Client: The target is a DUF3997 domain-containing protein from Flavobacteriales: MKKFIYSILASILLSSCFSLYDNGSDTIVDGYEVIWVDLQQSRSLKKGDILIPAYIAAVGYNSKYIYSKQHPLLENSKEKINLSVTNYYIIERTLSFLQDKPVFGPFNKADFEKKCEQLAIDEPEFELTFPN

The starting minibinder is: DDDDDDEGAKRYFEGLRLFKKQGNPALVNEILERPLKRIAEKPGIDGYKRSLVKKLIDYVKNNDDVDLEIVISIIKFILNI

Predicted structure:
Amino acid sequence: MKKFIYSILASILLSSCFSLYDNGSDTIVDGYEVIWVDLQQSRSLKKGDILIPAYIAAVGYNSKYIYSKQHPLLENSKEKINLSVTNYYIIERTLSFLQDKPVFGPFNKADFEKKCEQLAIDEPEFELTFPN
Amino acid sequence: DDDDDDEGAKRYFEGLRLFKKQGNPALVNEILERPLKRIAEKPGIDGYKRSLVKKLIDYVKNNDDVDLEIVISIIKFILNI
């Protein structure tokens, strides 16, 4: 049993020699995407530059805004997501790089709800979720 | 296929540049260390390229904010890309 498992692990490790390209992206809308490089906890939201830092847990949007749940990374362990903290962000969608649009956040849940009322974001749904 | 490998490498290096620009050098270094260790263990790598990879790993471990473009250039040399 252990020799068989070691053979499987050895095969996986040899395949991982080519994992320099182990990265991906999930398209949200209008060039907004969630990217990751090698590590799942590197998931960040970008359009051109990164707009919301790792770790993106969930994303939703309407016609004007993108909103996200984010867990910060633990300072004492570079590989761990701090699930005890949930930050919320709101991005105003734009078709132009020439407009200077703020990224709103980080918010706690209560401040996010107040900001949603100010921006007329009714019952925001986070349809895109990412494992952790 | 060389085109697929080149495009994957471009996305990988561009991702690292974005994380460095965001001000997260610890994440950059953690990501870099993983493929460097895999390359160092690659069968058939010649001795001086293996020695160069080990020096690069040491550089990444001992420096919080590496010169990312130099590191990328050396990786490209080692992988012949």

Consultant: All structures and binding effects discussed here are computer predictions, not measurements.

Client: What does Glu30Asp/Arg38Phe do in the opening round?

Consultant: Computed binding goes down. In the binder's second helix, Glu30 rests against target Leu39, while Arg38 hydrogen-bonds to target Ser19 and forms a salt bridge with target Asp38. Aspartate has less reach, and phenylalanine can make neither polar bond. The variant has no reliable placement, and either replacement could be responsible.

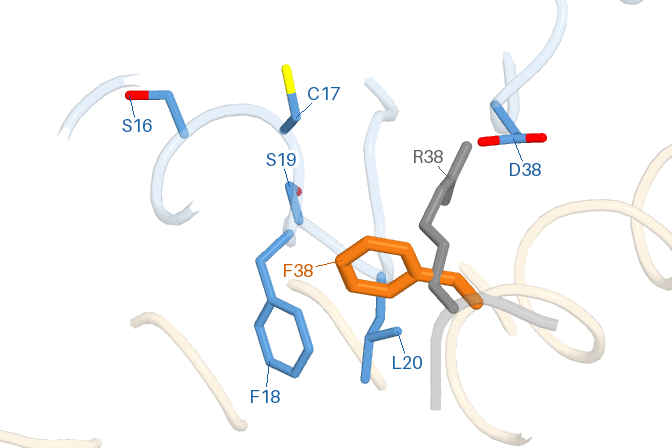
Arg38Phe near target Ser19, Leu20 and Asp38, with the old side chain gray, the new one orange and target residues blue. Here and below, any dashes link polar atoms that lie close in one sampled model; the description keeps to bonds found in a majority of the models.

Client: And Leu27Pro, in the same helix?

Consultant: It lowers computed binding. Leu27 lies against target Ser42, whereas the proline variant cannot be positioned with confidence. Proline is shorter and lacks a backbone NH, so it may sacrifice the contact and disturb the helix.

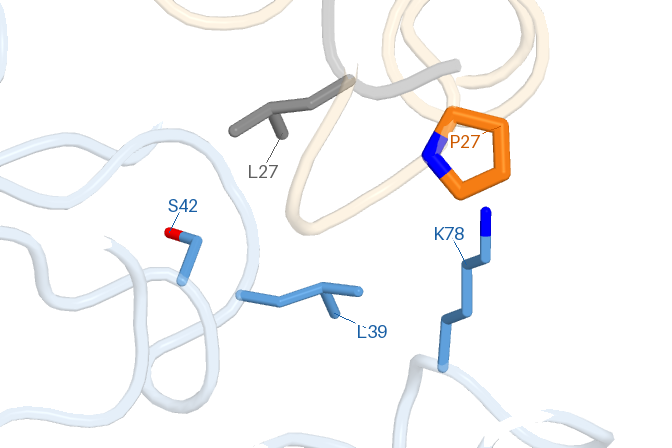
Leu27Pro beside target Leu39 and Ser42.

Client: What happens with Ile31Tyr?

Consultant: Computed binding falls. Ile31, also in the second helix, sits on the hydrophobic pair Val37 and Leu39 of the target. Tyrosine's larger ring and polar tip may fit poorly there, though the predicted complex is too uncertain to show it.

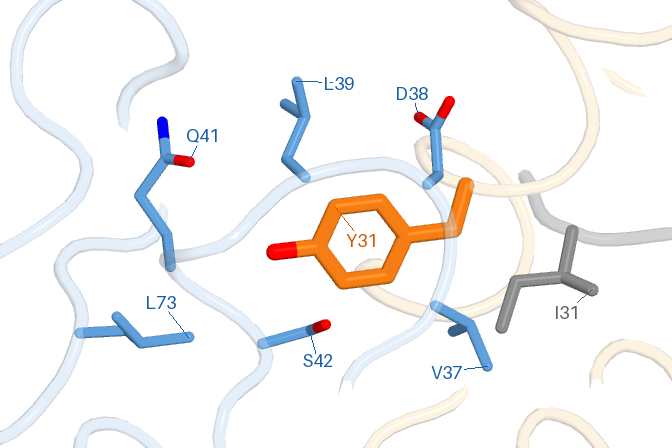
Ile31Tyr with target Val37, Asp38 and Leu39.

Client: How does Arg34Asn compare?

Consultant: Computed binding holds about level, so the starting design remains the current lead. Arg34, a turn further along, touches target Asp38 and Leu39 and pairs its charge with Asp38. Short, neutral asparagine only grazes Leu39. That salt bridge seems dispensable here, perhaps because binder Arg38 also pairs with Asp38.

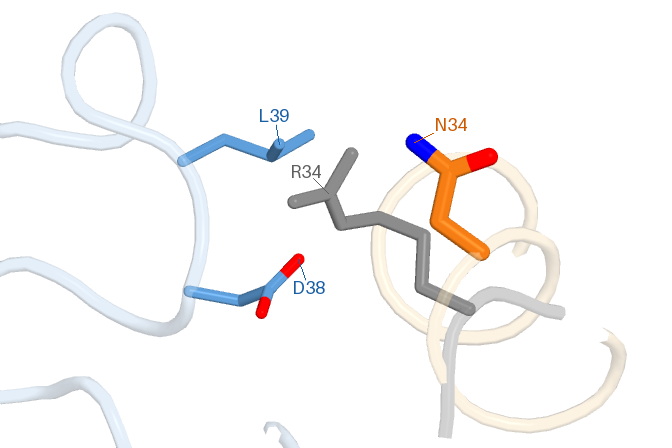
Arg34Asn next to target Asp38 and Leu39.

Client: What about Arg11Leu, in the first helix?

Consultant: Down goes computed binding, and the binder's placement becomes uncertain. Arg11 only brushes target Asn23, so lost contact explains little. A hydrophobic side chain may be ill suited to this polar neighbor.

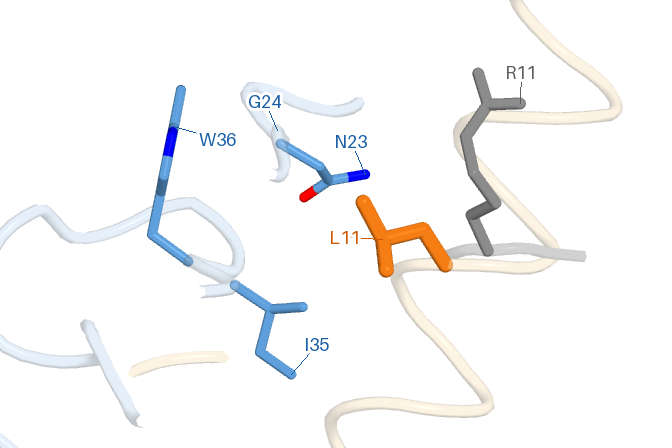
Arg11Leu near target Asn23, Ile35 and Trp36.

Client: And Arg11Lys?

Consultant: Computed binding is essentially unchanged, and the replacement is not kept. Lysine brushes target Asn23 just as arginine does, while binder Arg38 gains a hydrogen bond to the backbone of target Leu20. Taken with the leucine result, this suggests that position 11 prefers a long, positively charged side chain.

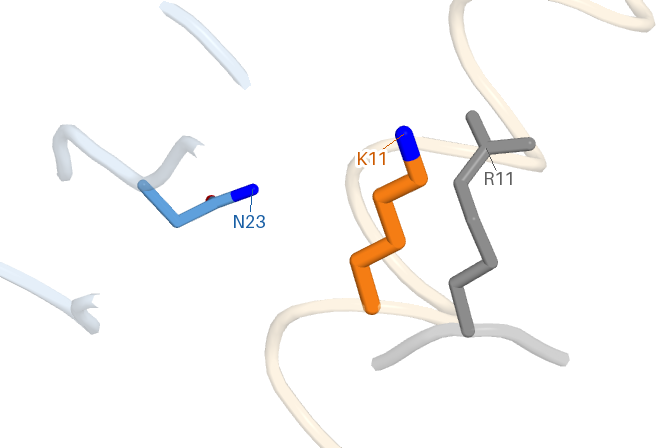
Arg11Lys beside target Asn23.

Client: What comes of Gly15Val/Ile31Val?

Consultant: The pair reduces computed binding and leaves no dependable model of the complex. Gly15, in the first helix, lightly touches target Val37, and Ile31 covers target Val37 and Leu39. Valine's branching close to the backbone could be awkward at 15, and its smaller size could leave a gap at 31. The effects cannot be separated.

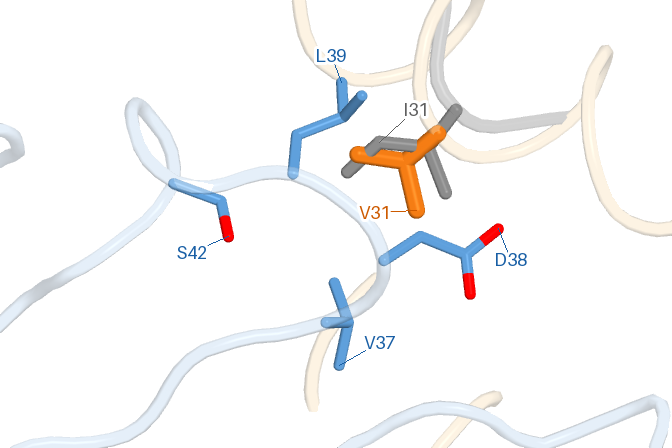
Ile31Val with target Val37, Leu39 and Ser42.

Client: What does Leu79Lys do, in the fourth helix?

Consultant: Computed binding goes up sharply, making this the current lead. Leu79 has only a glancing contact with target Leu20, and lysine has no lasting contact with the target at all. The gain appears elsewhere: binder Tyr12 now lies against target Asp22 and Asp38 and hydrogen-bonds to Asp38. Lysine may help the binder settle differently, or its charge may suit this acidic patch from a distance, but both explanations are inferences.

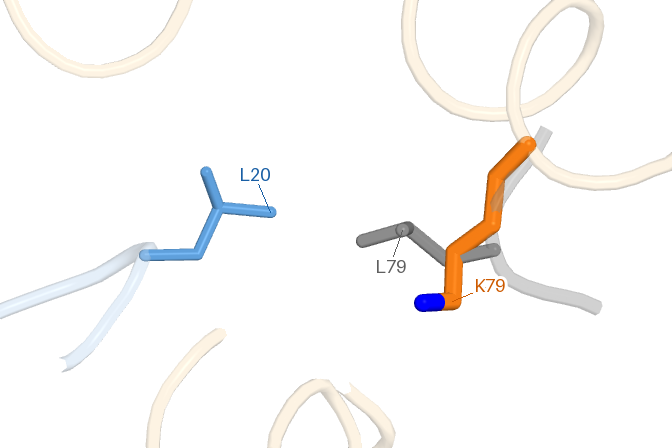
Leu79Lys and target Leu20.

Client: With Lys79 in place, how does Asp4Asn fare?

Consultant: There is no appreciable change in computed binding, and the current lead stays. Position 4 lies in the binder's N-terminal loop, where neither residue steadily touches the target. Removing this negative charge appears to matter little.

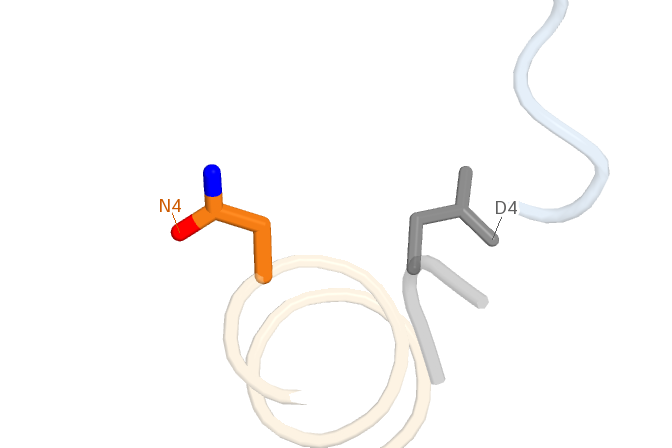
Asp4Asn, with the old binder laid onto the new pose and no target residue close enough to draw.

Client: What is the result for Tyr12His/Arg34Gln?

Consultant: Computed binding drops steeply. In the first helix, Tyr12 spans target Tyr21, Asp22, Val37 and Asp38. The smaller histidine keeps the hydrogen bond to Asp38 and adds one to target Asn23, but loses Asp22. Gln34 still touches target Asp38 and Leu39, without the salt bridge, and binder Leu16 comes away from target Val37. An extra hydrogen bond apparently cannot offset these losses, though neither replacement is isolated.

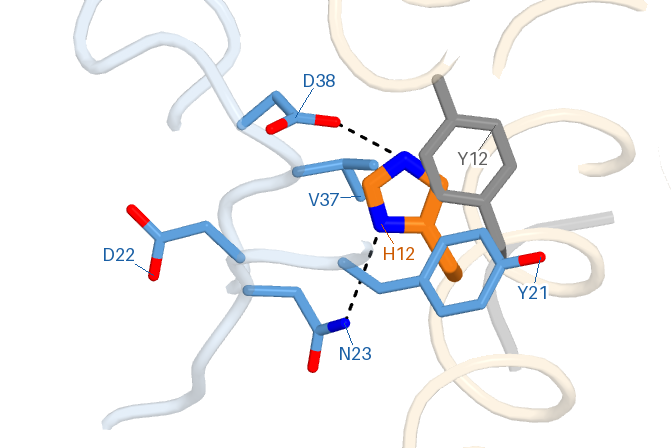
Tyr12His among target Tyr21, Asp22, Asn23, Val37 and Asp38.

Client: And Arg34Leu/Arg38Tyr?

Consultant: The result is a large fall in computed binding, with no trustworthy placement. Both arginines form salt bridges to target Asp38, and Arg38 also lies along target Leu20 and hydrogen-bonds to its backbone. Leucine and tyrosine are uncharged, so the acid probably goes without a positive partner.

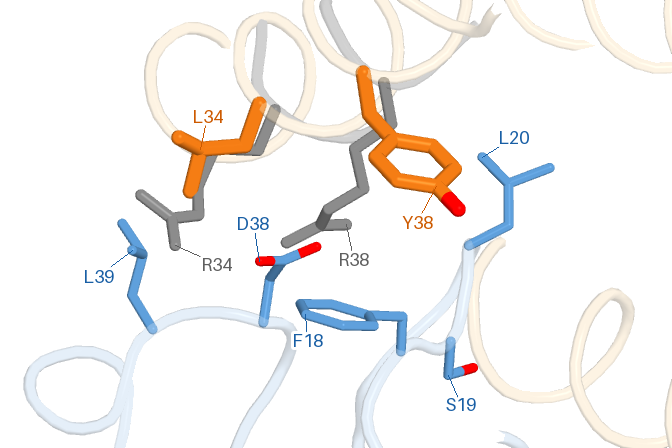
Arg34Leu/Arg38Tyr, laid onto the earlier design's pose, near target Leu20, Asp38 and Leu39.

Client: How about Asp5Glu/Pro35Leu?

Consultant: Computed binding rises, and this becomes the current lead. In the N-terminal loop, Asp5 skims target Tyr21, while glutamate makes no persistent contact. In the second helix, Pro35 touches target Tyr21, and leucine reaches both Leu20 and Tyr21. Binder Ile31 also gains contact with target Asp38, as Arg34 keeps its salt bridge there but loses close packing. Fuller hydrophobic coverage and a more regular helix are plausible reasons, although Pro35Leu never appears alone.

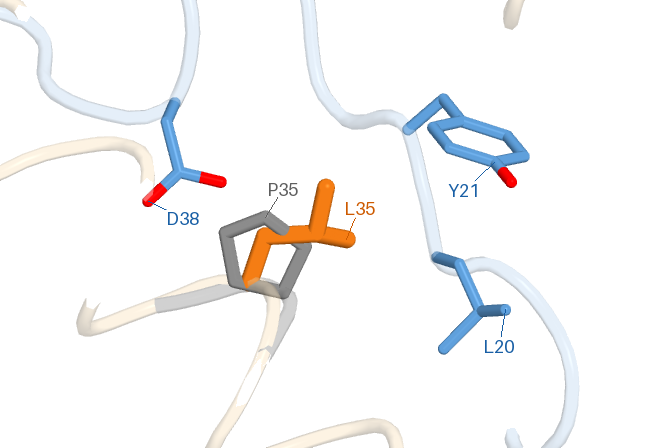
Pro35Leu with target Leu20, Tyr21 and Asp38.

Client: Building on Glu5, Leu35 and Lys79, what does Asp4Tyr do?

Consultant: It sends computed binding far down. Neither residue at this loop position has a stable target contact, though binder Lys21 loses its packing against target Asp49. The contacts do not explain so large an effect. Since asparagine is tolerated, aromatic bulk is a likelier cause than lost charge.

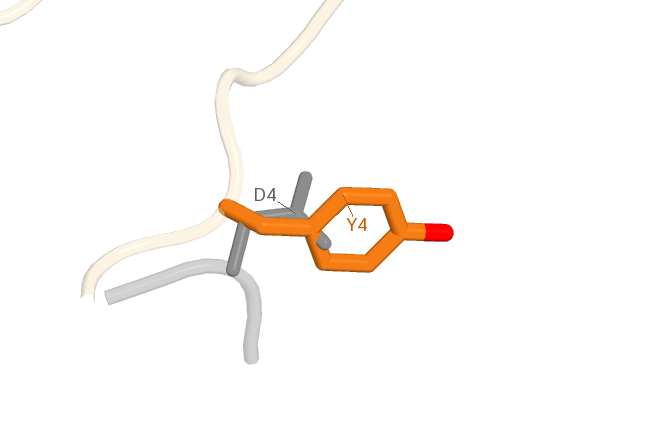
Asp4Tyr, with no target residue close enough to draw.

Client: What about Gly15Tyr/Phe19Leu, both in the first helix?

Consultant: Computed binding stays about the same, so neither is carried forward. Where glycine hardly reaches target Val37, tyrosine spreads over target Asn23, Ile35 and Val37. Phe19 contacts target Val37, Ser42 and Ile50, and the smaller leucine gives up Ser42. The gain and loss may cancel. Position 15 can evidently hold a large residue, at least alongside Leu19.

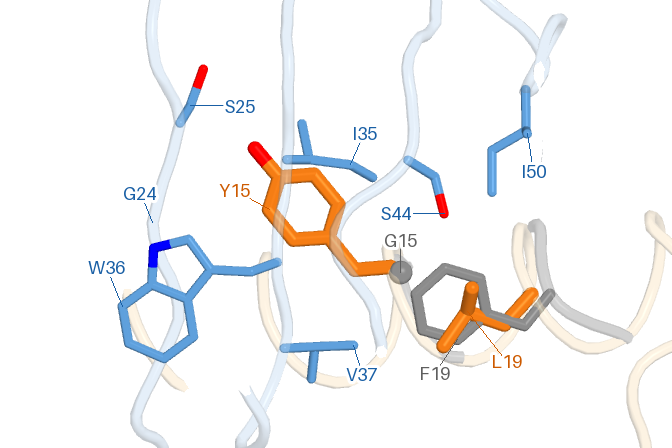
Gly15Tyr/Phe19Leu near target Ile35, Val37 and Ile50.

Client: How does Phe13Leu/Arg34Gln turn out?

Consultant: Computed binding declines. Phe13, in the first helix, rests on target Tyr21, which leucine scarcely reaches. Gln34 loses the salt bridge and only skims target Asp38 and Leu39, while binder Tyr12 gains contact with target Asn23. The earlier tolerance of Asn34 points toward the missing aromatic ring as the cause, but that result comes from the starting design, so either replacement may matter.

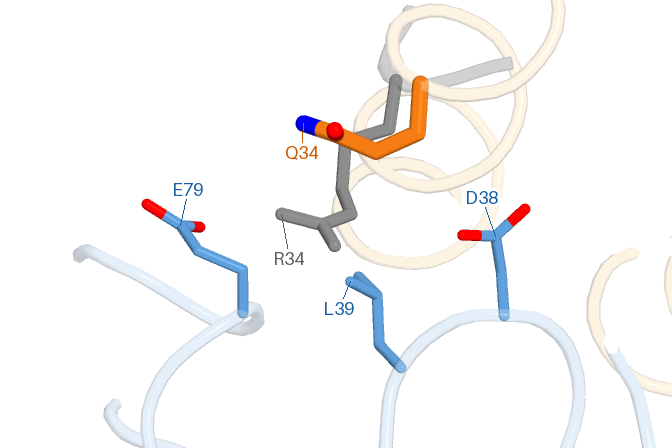
Arg34Gln beside target Asp38 and Leu39.

Client: And Tyr12Asp/Arg38His?

Consultant: Computed binding goes down heavily, and where the binder sits is unclear. Tyr12's broad contact and hydrogen bond give way to an acid that would face target Asp22 and Asp38, inviting repulsion. Histidine, shorter and mostly neutral, is unlikely to preserve Arg38's bonds to target Asp38 and the Leu20 backbone. Both could contribute.

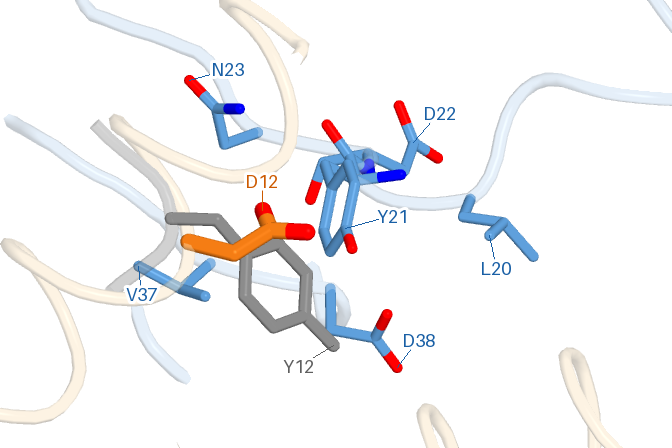
Tyr12Asp, laid onto the earlier design's pose, near target Tyr21, Asp22, Val37 and Asp38.

Client: What does Gly8Pro do, in the first helix?

Consultant: Computed binding falls a long way. Proline keeps glycine's backbone hydrogen bond to target Asn23 and adds contact with target Phe18. Binder Lys42, Tyr48 and Leu52 newly touch target Ser16, Leu20 and Tyr21, respectively, but binder Leu35 and Ile39 both lose Leu20. The rigid ring may shift the binder into a less favorable fit despite the added contacts.

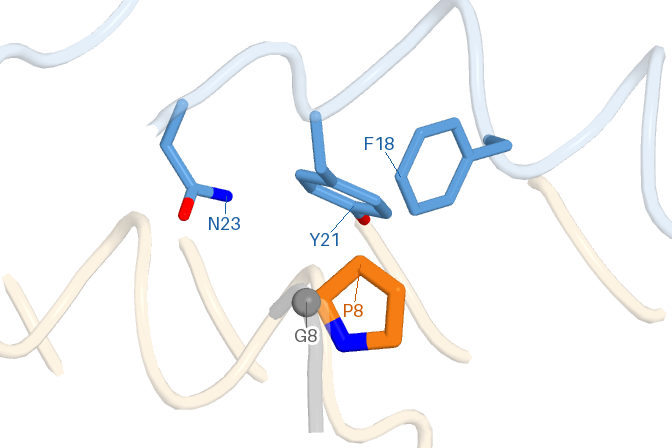
Gly8Pro with target Phe18, Tyr21 and Asn23.

Client: Which design is best overall?

Consultant: The one carrying Asp5Glu/Pro35Leu/Leu79Lys. Its computed binding is far above that of the start, and its interface is predicted with confidence: DDDDEDEGAKRYFEGLRLFKKQGNPALVNEILERLLKRIAEKPGIDGYKRSLVKKLIDYVKNNDDVDLEIVISIIKFIKNI

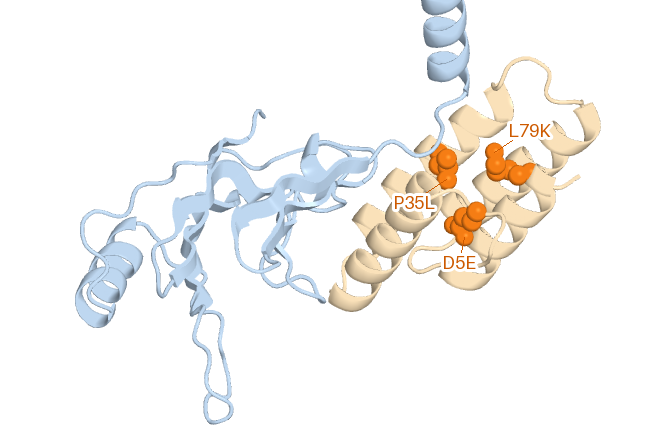
The final complex, with the target pale blue, the binder pale orange and the side chains that differ from the start as orange spheres.

Client: What does this target want from a binder?

Consultant: The predictions favor hydrophobic coverage from the first two helices, with polar partners for the target's acids. Binder Phe13, Leu35 and Ile39 cover the target's Leu20 and Tyr21 patch. Binder Leu16, Phe19 and Ile31 meet target Val37, with Ile31 also reaching Leu39, while binder Leu18 and Phe19 cover Ile50 and Leu27 meets Ser42.

Target Asp38 is the polar focus, engaged by a large hydrogen-bonding aromatic at binder position 12 and arginines at 34 and 38. Every variant lacking Tyr12 or Arg38 has lower computed binding, though always with a second replacement, while the case for Arg34 is mixed. Binder Lys21 pairs with target Asp49. The predictions also favor glycine at 8 and a basic residue at 11 beside target Asn23, and strongly prefer lysine to leucine at 79, despite its lack of steady contact.

They argue against proline at 8 or 27, tyrosine at 4 or 31 and leucine at 11, and, more tentatively, against an acid at 12 or removing both positive charges beside target Asp38.